Q: Which surface of the co-chaperone HscB does this antibody Fv cover?
Target: MDYFTLFGLPAQYPIDLQALTIRFQDLQRQYHPDKFASGTQAEQLAAVSHSATINQAWQTLRHPLARAEYLLSLHGFDLASEQHTGTRHGVSDGTAGTARRAG
Starting Fv: VH: EVQLLESGGGLVQPGGSLRLSCAASGFIFSVVAMSWVRQAPGKGLEWVSAISSSGGSTYYADSVKGRFTISRDNSKNTLYLQMNSLRAEDTAVYYCAKAYFDGQPLHFWGQGTLVTVSS VL: DIVMTQSPDSLAVSLGERATINCKSSQSLSDSDDEINDLAWYQQKPGQPPKLLIYWNLPRDSGVPDRFSGSGSGTDFTLTISSLQAEDVAVYYCQQFYTYPYTFGQGTKVEIK

In silico complex, binder last:
Amino acid sequence: MDYFTLFGLPAQYPIDLQALTIRFQDLQRQYHPDKFASGTQAEQLAAVSHSATINQAWQTLRHPLARAEYLLSLHGFDLASEQHTGTRHGVSDGTAGTARRAG
Amino acid sequence: EVQLLESGGGLVQPGGSLRLSCAASGFIFSVVAMSWVRQAPGKGLEWVSAISSSGGSTYYADSVKGRFTISRDNSKNTLYLQMNSLRAEDTAVYYCAKAYFDGQPLHFWGQGTLVTVSS
Amino acid sequence: DIVMTQSPDSLAVSLGERATINCKSSQSLSDSDDEINDLAWYQQKPGQPPKLLIYWNLPRDSGVPDRFSGSGSGTDFTLTISSLQAEDVAVYYCQQFYTYPYTFGQGTKVEIK
């Protein structure tokens, strides 16, 4: 499932940022790990995985350069699996600050 | 239910040290970024420090850089702030706060612990 | 560092009347092509820790009354309380989380007139 489909948005560069933000909030209400603090280990793992994907999609689509690069990758123009995090905002705390895993 | 319980505050002389702790429960601590925010008596909020969920990245306000060290023990669901070389201007209530998404915004805050730096 | 400046420092409003708090950042909190702003509003009642109200100019966080709304973009932001209630007596802070160090405004005290 691509990031545009995840947010229920058309796969195009012009984006309704308000709709994106509202859909992000809706998805996090459903899948945020805090909702599963007393859940089974499987439920917690799934919530963490889903929330991480939602956050990655959010950071990719909210930033113009990352959005454009992601669109190109959907059309086969990116042979490397590169995650764009919007580094010029200085958002480097929280869950996003972890070094990339060697495959 | 989310709970953040700060401890370790108290009265200390200038140049002294304190270690603050924040015991966390009611959420999956290991996947959440954490911050310390302080408030001097009768004053506004000042962000002090943040740490990533793994502890791999740490960030500090300029006023505390080199003197304070943020850390966490995910096996104990505990956040720490080691405060060295304390100054009178460090006198404040220190809040532990948990991030909501990607380290921001600060969704839940503890009740705070008072640090008083006075001779 | 991004300086966040709130106005006014204090505000007295009659019950049921509108309260307006302004927050100005020393630089833009978003990309030039991007309208999402890394800004949050917090409410702090006496003797309590701050409570998150609004972030990213979303209408409200879950459980926040609909009389609270955020607006603005770039460098100029506003928190509006459309009909002030007694329980809204508090100090209100804006905060940027666009870049480190994250910074708060100095606060705006809202009181009943």

A: A mostly helical face running from L17 past H32 to R62, plus a loop near the C-terminus. Structures and binding effects here are all model predictions, with no assay behind them. Binder residues are marked HC (heavy chain) or LC (light chain) and numbered sequentially along each; unmarked residues are the target's.

Q: Is the HC S52D/S57T/Y100N mutant predicted to bind more weakly than the starting design, or more strongly?

A: Much more weakly, most likely. HC Y100 in CDR-H3 rests against H32 and makes a backbone hydrogen bond with it, while neither CDR-H2 serine has a steady contact. The mutant has no reliable pose. Losing the ring may matter, but three mutations share the blame.

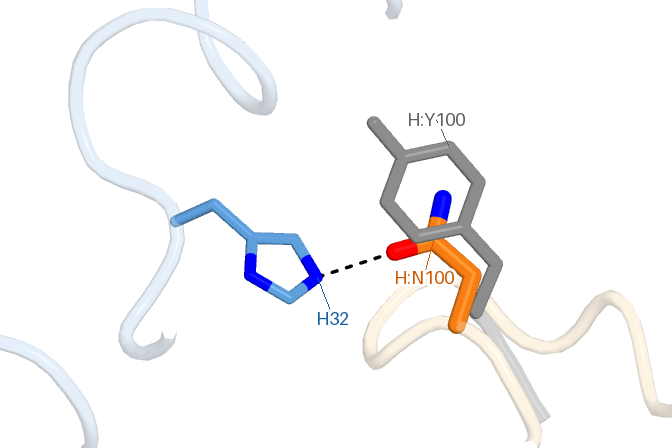
HC Y100N beside H32, with the old side chain gray, the new orange and target residues blue. Throughout, dashed lines are the polar contacts of just the one model drawn; only those that persist from model to model count as bonds in the text.

Q: Does HC I28Y with LC D31N/Y102Q make the binder less effective?

A: Yes, far less, by prediction. HC I28 in CDR-H1 fits against P33 and Q44; LC D31 only grazes H89, and LC Y102 has no steady partner. Tyrosine may be too bulky here, though the pose becomes too uncertain to tell.

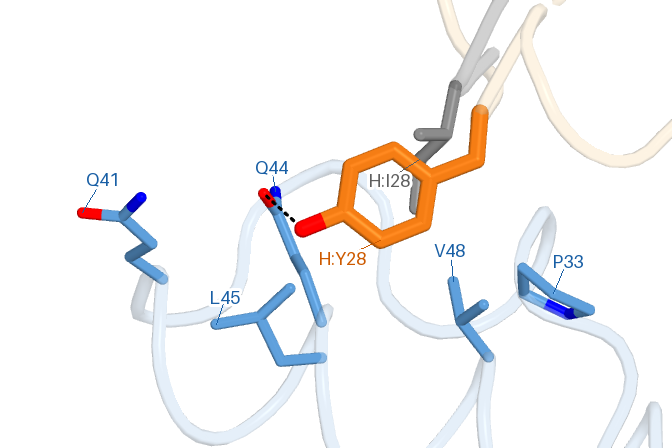
HC I28Y near P33, Q44 and V48.

Q: Would you keep HC F101K/D102T or drop it?

A: Drop it; predicted binding suffers. In CDR-H3, HC F101 lies against F24, Q28 and H32, and HC D102 hydrogen-bonds to T95. The mutant gives up a ring and an acid together, and finds no dependable pose.

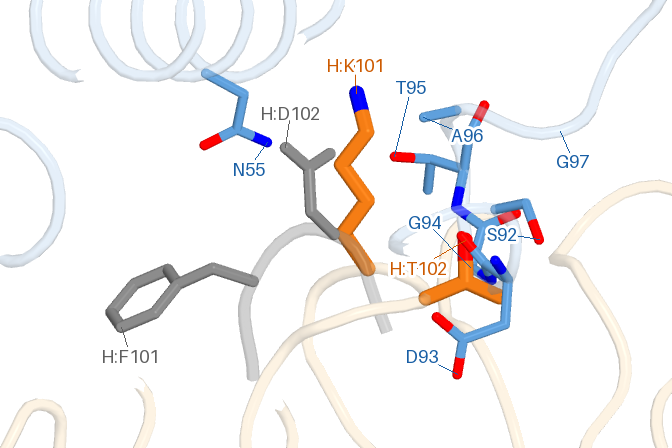
HC F101K/D102T overlaid on the earlier pose, near N55 and T95.

Q: Is HC Y100R bad news for predicted binding?

A: Yes, very bad in the model. This mutation alone replaces the ring against H32 and leaves the pose unresolved. A flexible, charged arginine is presumably a poor substitute for that flat surface.

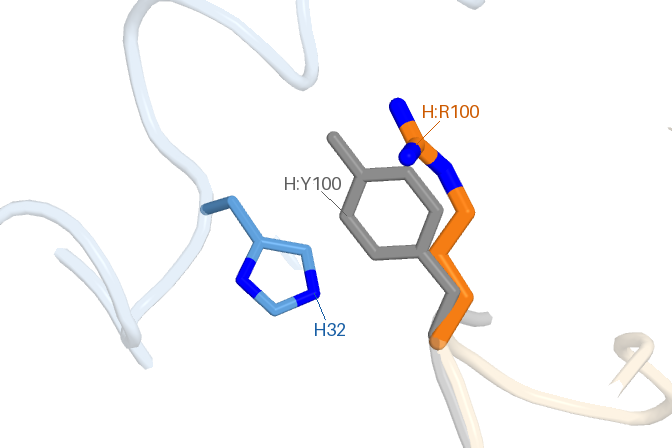
HC Y100R overlaid on the earlier pose, beside H32.

Q: Would you expect LC L58F to destabilise the complex?

A: No, it is likely stabilised. This CDR-L2 leucine touches T21 and Q25; phenylalanine, in a shifted pose, covers Q18, T21 and I22. The larger nonpolar face may cover that helix better. This becomes the current lead.

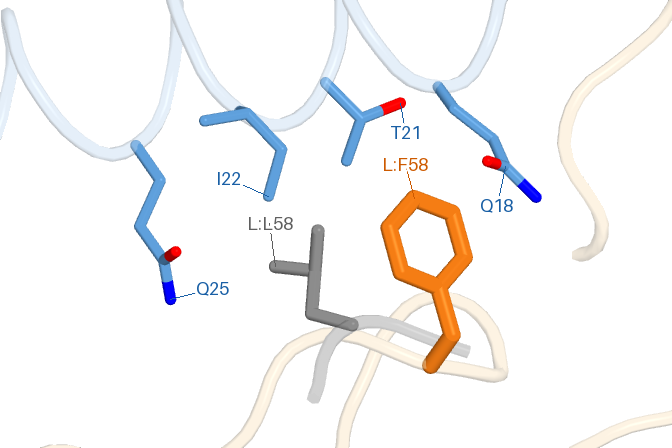
LC L58F among Q18, T21, I22 and Q25.

Q: Is HC D102N with LC D38L expected to bind more weakly than the current lead, or more strongly?

A: Far more weakly, the model suggests. In the lead, HC D102 hydrogen-bonds to Q59, and LC D38 in CDR-L1 forms a salt bridge with R62. Both charges go, and no convincing pose remains. Leucine cannot pair with arginine, a plausible part of the cost.

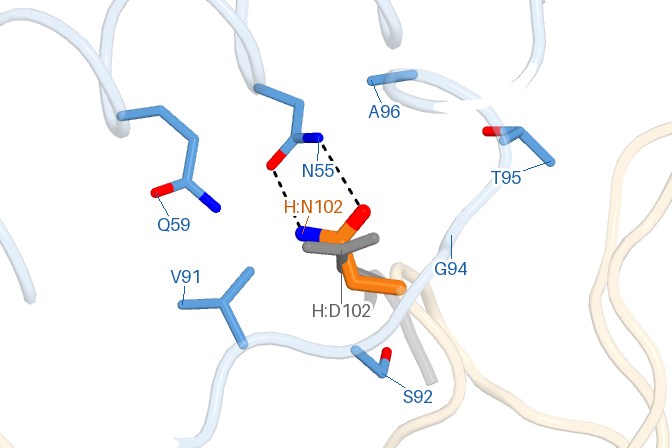
HC D102N near N55, Q59 and T95.

Q: Does LC E35D/T99S make the binder less effective in the model?

A: Yes, predicted binding falls. The pose moves, and the shorter CDR-L1 acid trades contact with P64 for a hydrogen bond to Q18. LC S99 merely brushes A99 and R100, where threonine had no steady contact. Glutamate's reach may matter.

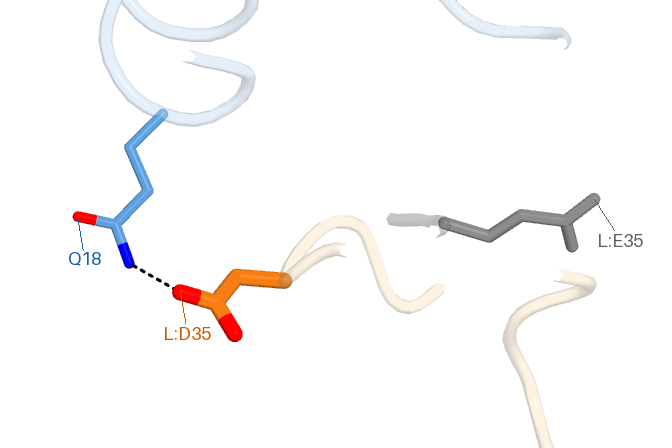
LC E35D near Q18, with the old binder overlaid on the new pose.

Q: Keep or drop HC V32M with LC R60F/Y100F?

A: Keep it as the current lead; predicted binding improves. HC M32 reaches H32, and LC F100 meets H89 and V91, where neither predecessor had a steady contact. The backbone hydrogen bond at LC 60 moves from Q25 to R29, and HC F101 shifts from Q28 and H32 toward N55 and W58. Added nonpolar contact may help, but no single mutation can take the credit.

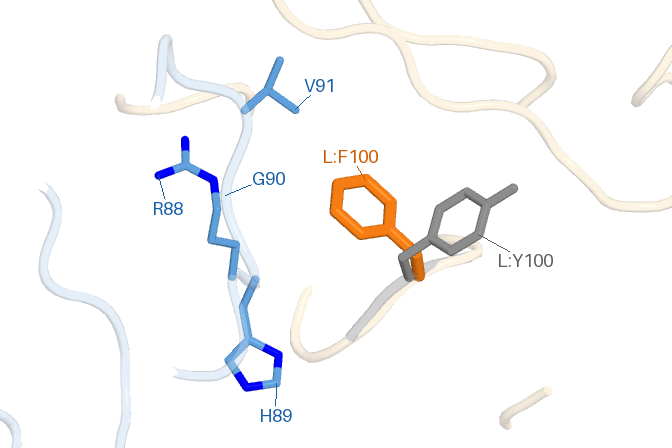
LC Y100F near H89 and V91.

Q: Is HC F27N/S54H with LC Y98I bad news?

A: Yes, binding is predicted to weaken. HC S54 loses its hydrogen bonds to D93, and LC Y98 its packing and backbone bond with H89. HC N27 moves closer to D34, apparently too little to offset a looser hold on the C-terminal loop.

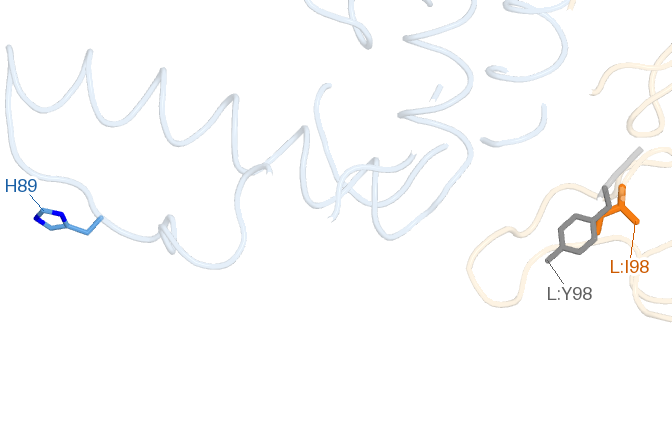
LC Y98I beside H89.

Q: Should HC Y100V with LC P59N/Y98F destabilise the complex?

A: Yes, probably severely. Valine touches P33 but loses tyrosine's contacts with Q28 and H32. LC N59 retains the backbone bond to R29, while LC F98 leaves H89 and only skims R101. The shifted binder seems to lose two footholds at once.

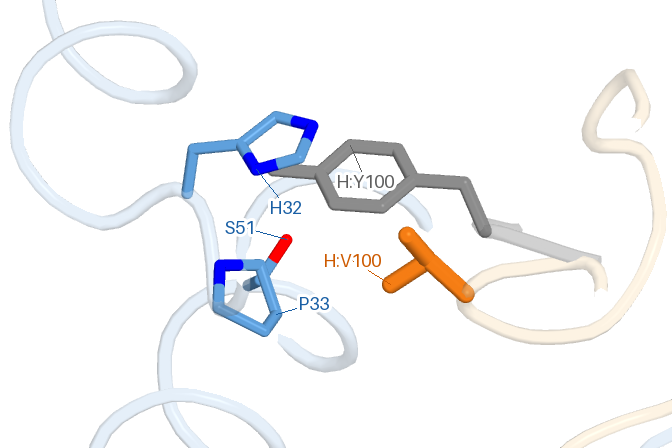
HC Y100V near H32 and P33, with the old binder overlaid on the new pose.

Q: Is HC A99D with LC F58L predicted to be weaker or stronger?

A: Stronger, most likely, and it becomes the current lead. The restored leucine touches T21, I22 and Q25, leaving Q18. As the pose shifts, HC Q104 gains a hydrogen bond to Q28, and HC F101 gains P33 and S51 while leaving F24. HC 99 has no steady contact before or after, so any effect there is presumably indirect. Since phenylalanine helped earlier, the preference at LC 58 may depend on context.

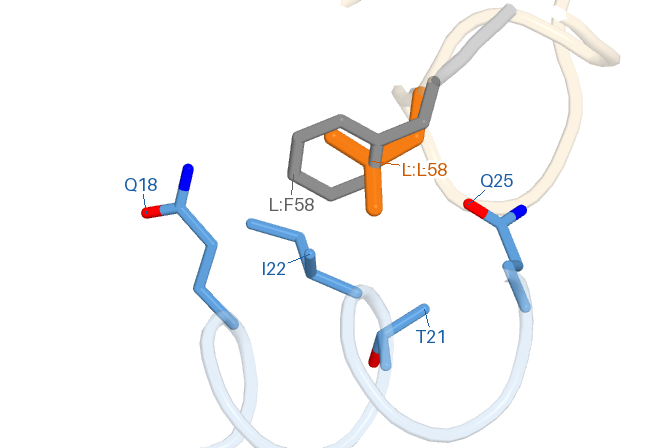
LC F58L among Q18, T21, I22 and Q25.

Q: Does HC A50T/F101D with LC E35M make the binder less effective?

A: Yes, by a wide predicted margin. HC F101 nestles against P33, S51, A52 and N55, whereas aspartate reaches only A96, probably suiting that uncharged patch poorly. Methionine loses the hydrogen bond from LC E35 to H63 and the contact with P64. HC 50 stays out of contact.

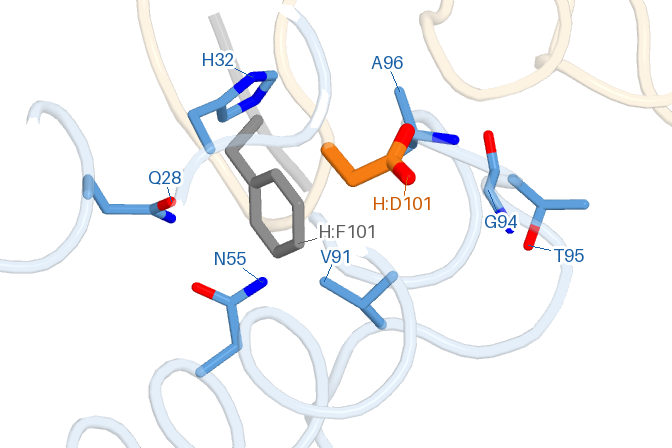
HC F101D near N55, T95 and A96.

Q: Would you keep HC Y59V?

A: Either way; predicted binding hardly shifts, and the lead stays. Neither side chain at this CDR-H2 position steadily touches the target. The salt bridge from LC D38 to R100 disappears without evident cost.

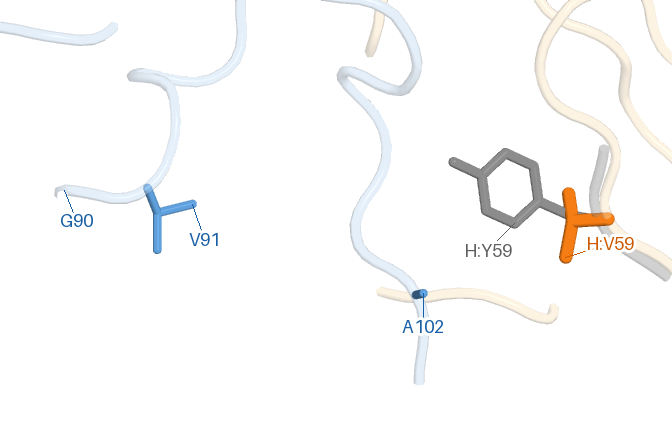
HC Y59V near G90 and V91.

Q: Is LC Y55N bad news?

A: Neither good nor bad, by prediction, so the lead stands. This framework tyrosine leans on Q25 and hydrogen-bonds to Q28, while asparagine scarcely reaches Q25. Those contacts seem dispensable, as does the R100 salt bridge, lost again.

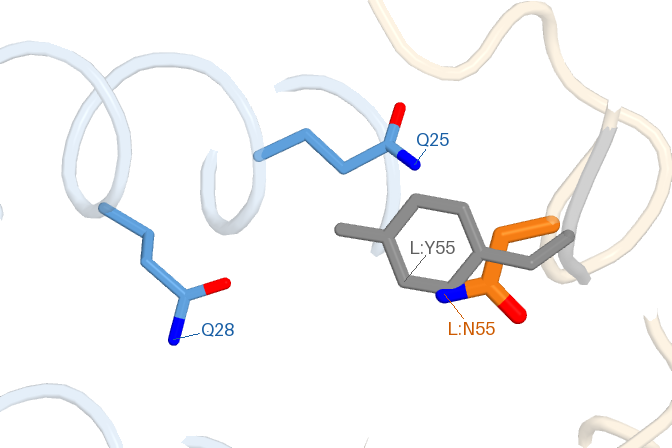
LC Y55N beside Q25 and Q28.

Q: Would LC L58P/F100L destabilise the complex?

A: Yes, greatly, in the model. Proline loses leucine's contacts with T21, I22 and Q25, and may distort CDR-L2. LC 100 gives up only faint contacts with R100 and R101. The pose moves, and CDR-L1 loses contacts with R62 and P64.

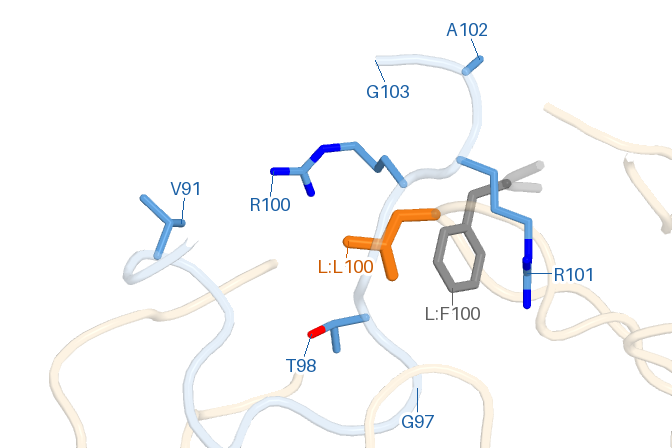
LC F100L near R100 and R101.

Q: Is HC A50I/Y100Q expected to be weaker or stronger?

A: Much weaker, most likely. Glutamine keeps the backbone bond to H32 but loses the packing against Q28 and H32, which suggests the ring itself matters. HC 50 still touches no target residue steadily, though its added bulk could contribute.

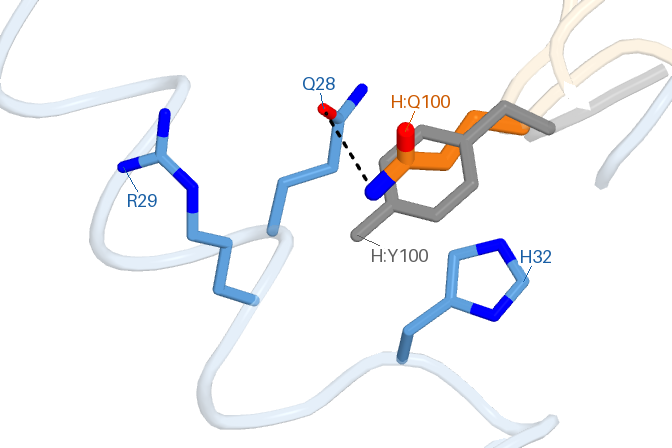
HC Y100Q beside Q28, R29 and H32.

Q: Does HC D102L with LC D31T make the modelled binder less effective?

A: Yes, predicted binding drops sharply. Leucine only grazes A96, which aspartate sat against, and LC T31 gains just a faint touch on R101. The HC Y100 bond to H32 and the R100 salt bridge also go. These contacts don't fully explain so large a drop.

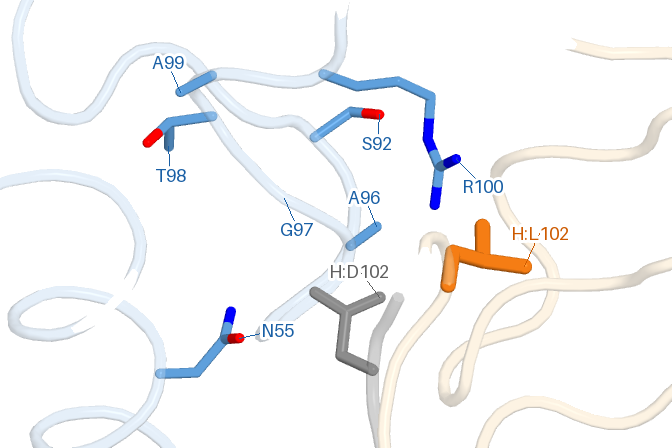
HC D102L near N55, A96 and R100.

Q: Keep or drop HC S52T with LC D38I?

A: Drop it; predicted binding suffers heavily. Isoleucine forfeits the salt bridges from LC D38 to R62, R100 and R101, and HC 52 and HC S54 both lose D93. LC D34 picks up R62 in the shifted pose, apparently without compensating.

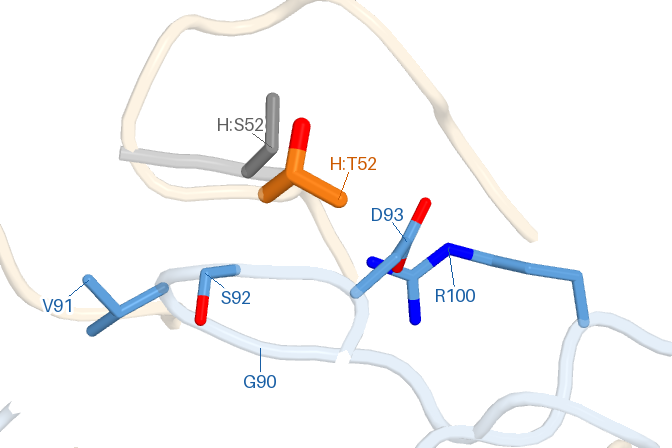
HC S52T near S92 and D93.

Q: Which design comes out best?

A: The one carrying HC V32M/A99D and LC R60F/Y100F, with LC 58 back at leucine. It has a confident modelled interface and is predicted to bind far better than the start.
Final Fv: VH: EVQLLESGGGLVQPGGSLRLSCAASGFIFSVMAMSWVRQAPGKGLEWVSAISSSGGSTYYADSVKGRFTISRDNSKNTLYLQMNSLRAEDTAVYYCAKDYFDGQPLHFWGQGTLVTVSS VL: DIVMTQSPDSLAVSLGERATINCKSSQSLSDSDDEINDLAWYQQKPGQPPKLLIYWNLPFDSGVPDRFSGSGSGTDFTLTISSLQAEDVAVYYCQQFYTFPYTFGQGTKVEIK

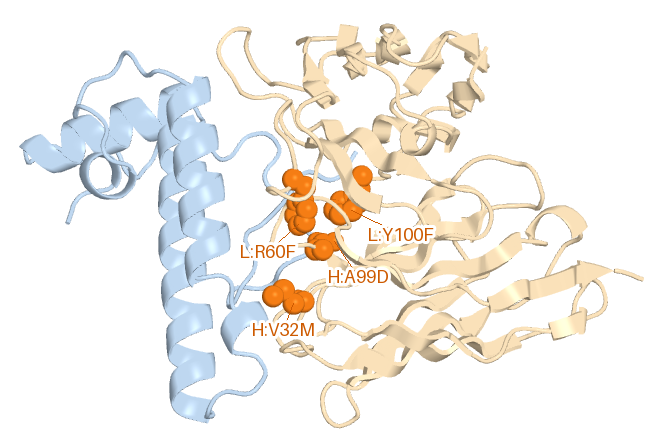
The final complex, target pale blue and binder pale orange, with side chains that differ from the start as orange spheres.

Q: What does this target want from a binder?

A: The predictions favor aromatic rings in CDR-H3: tyrosine at HC 100 against Q28 and H32, and phenylalanine at HC 101 against P33, S51, A52 and N55. They favor leucine or phenylalanine at LC 58 over T21 and I22, an acid at LC 38 facing R62 and nearby arginines, glutamate at LC 35 by H63 and P64, aspartate at HC 102, and small serines at HC 52 and 54 beside D93.

The final model also has HC K98 pairing with D34, and LC I36 and LC W56 against W58, though none is varied. HC 59 and LC 55 appear tolerant. Avoid replacing the CDR-H3 rings, removing those acids or putting proline at LC 58, bearing in mind that most of this evidence comes from combined mutations.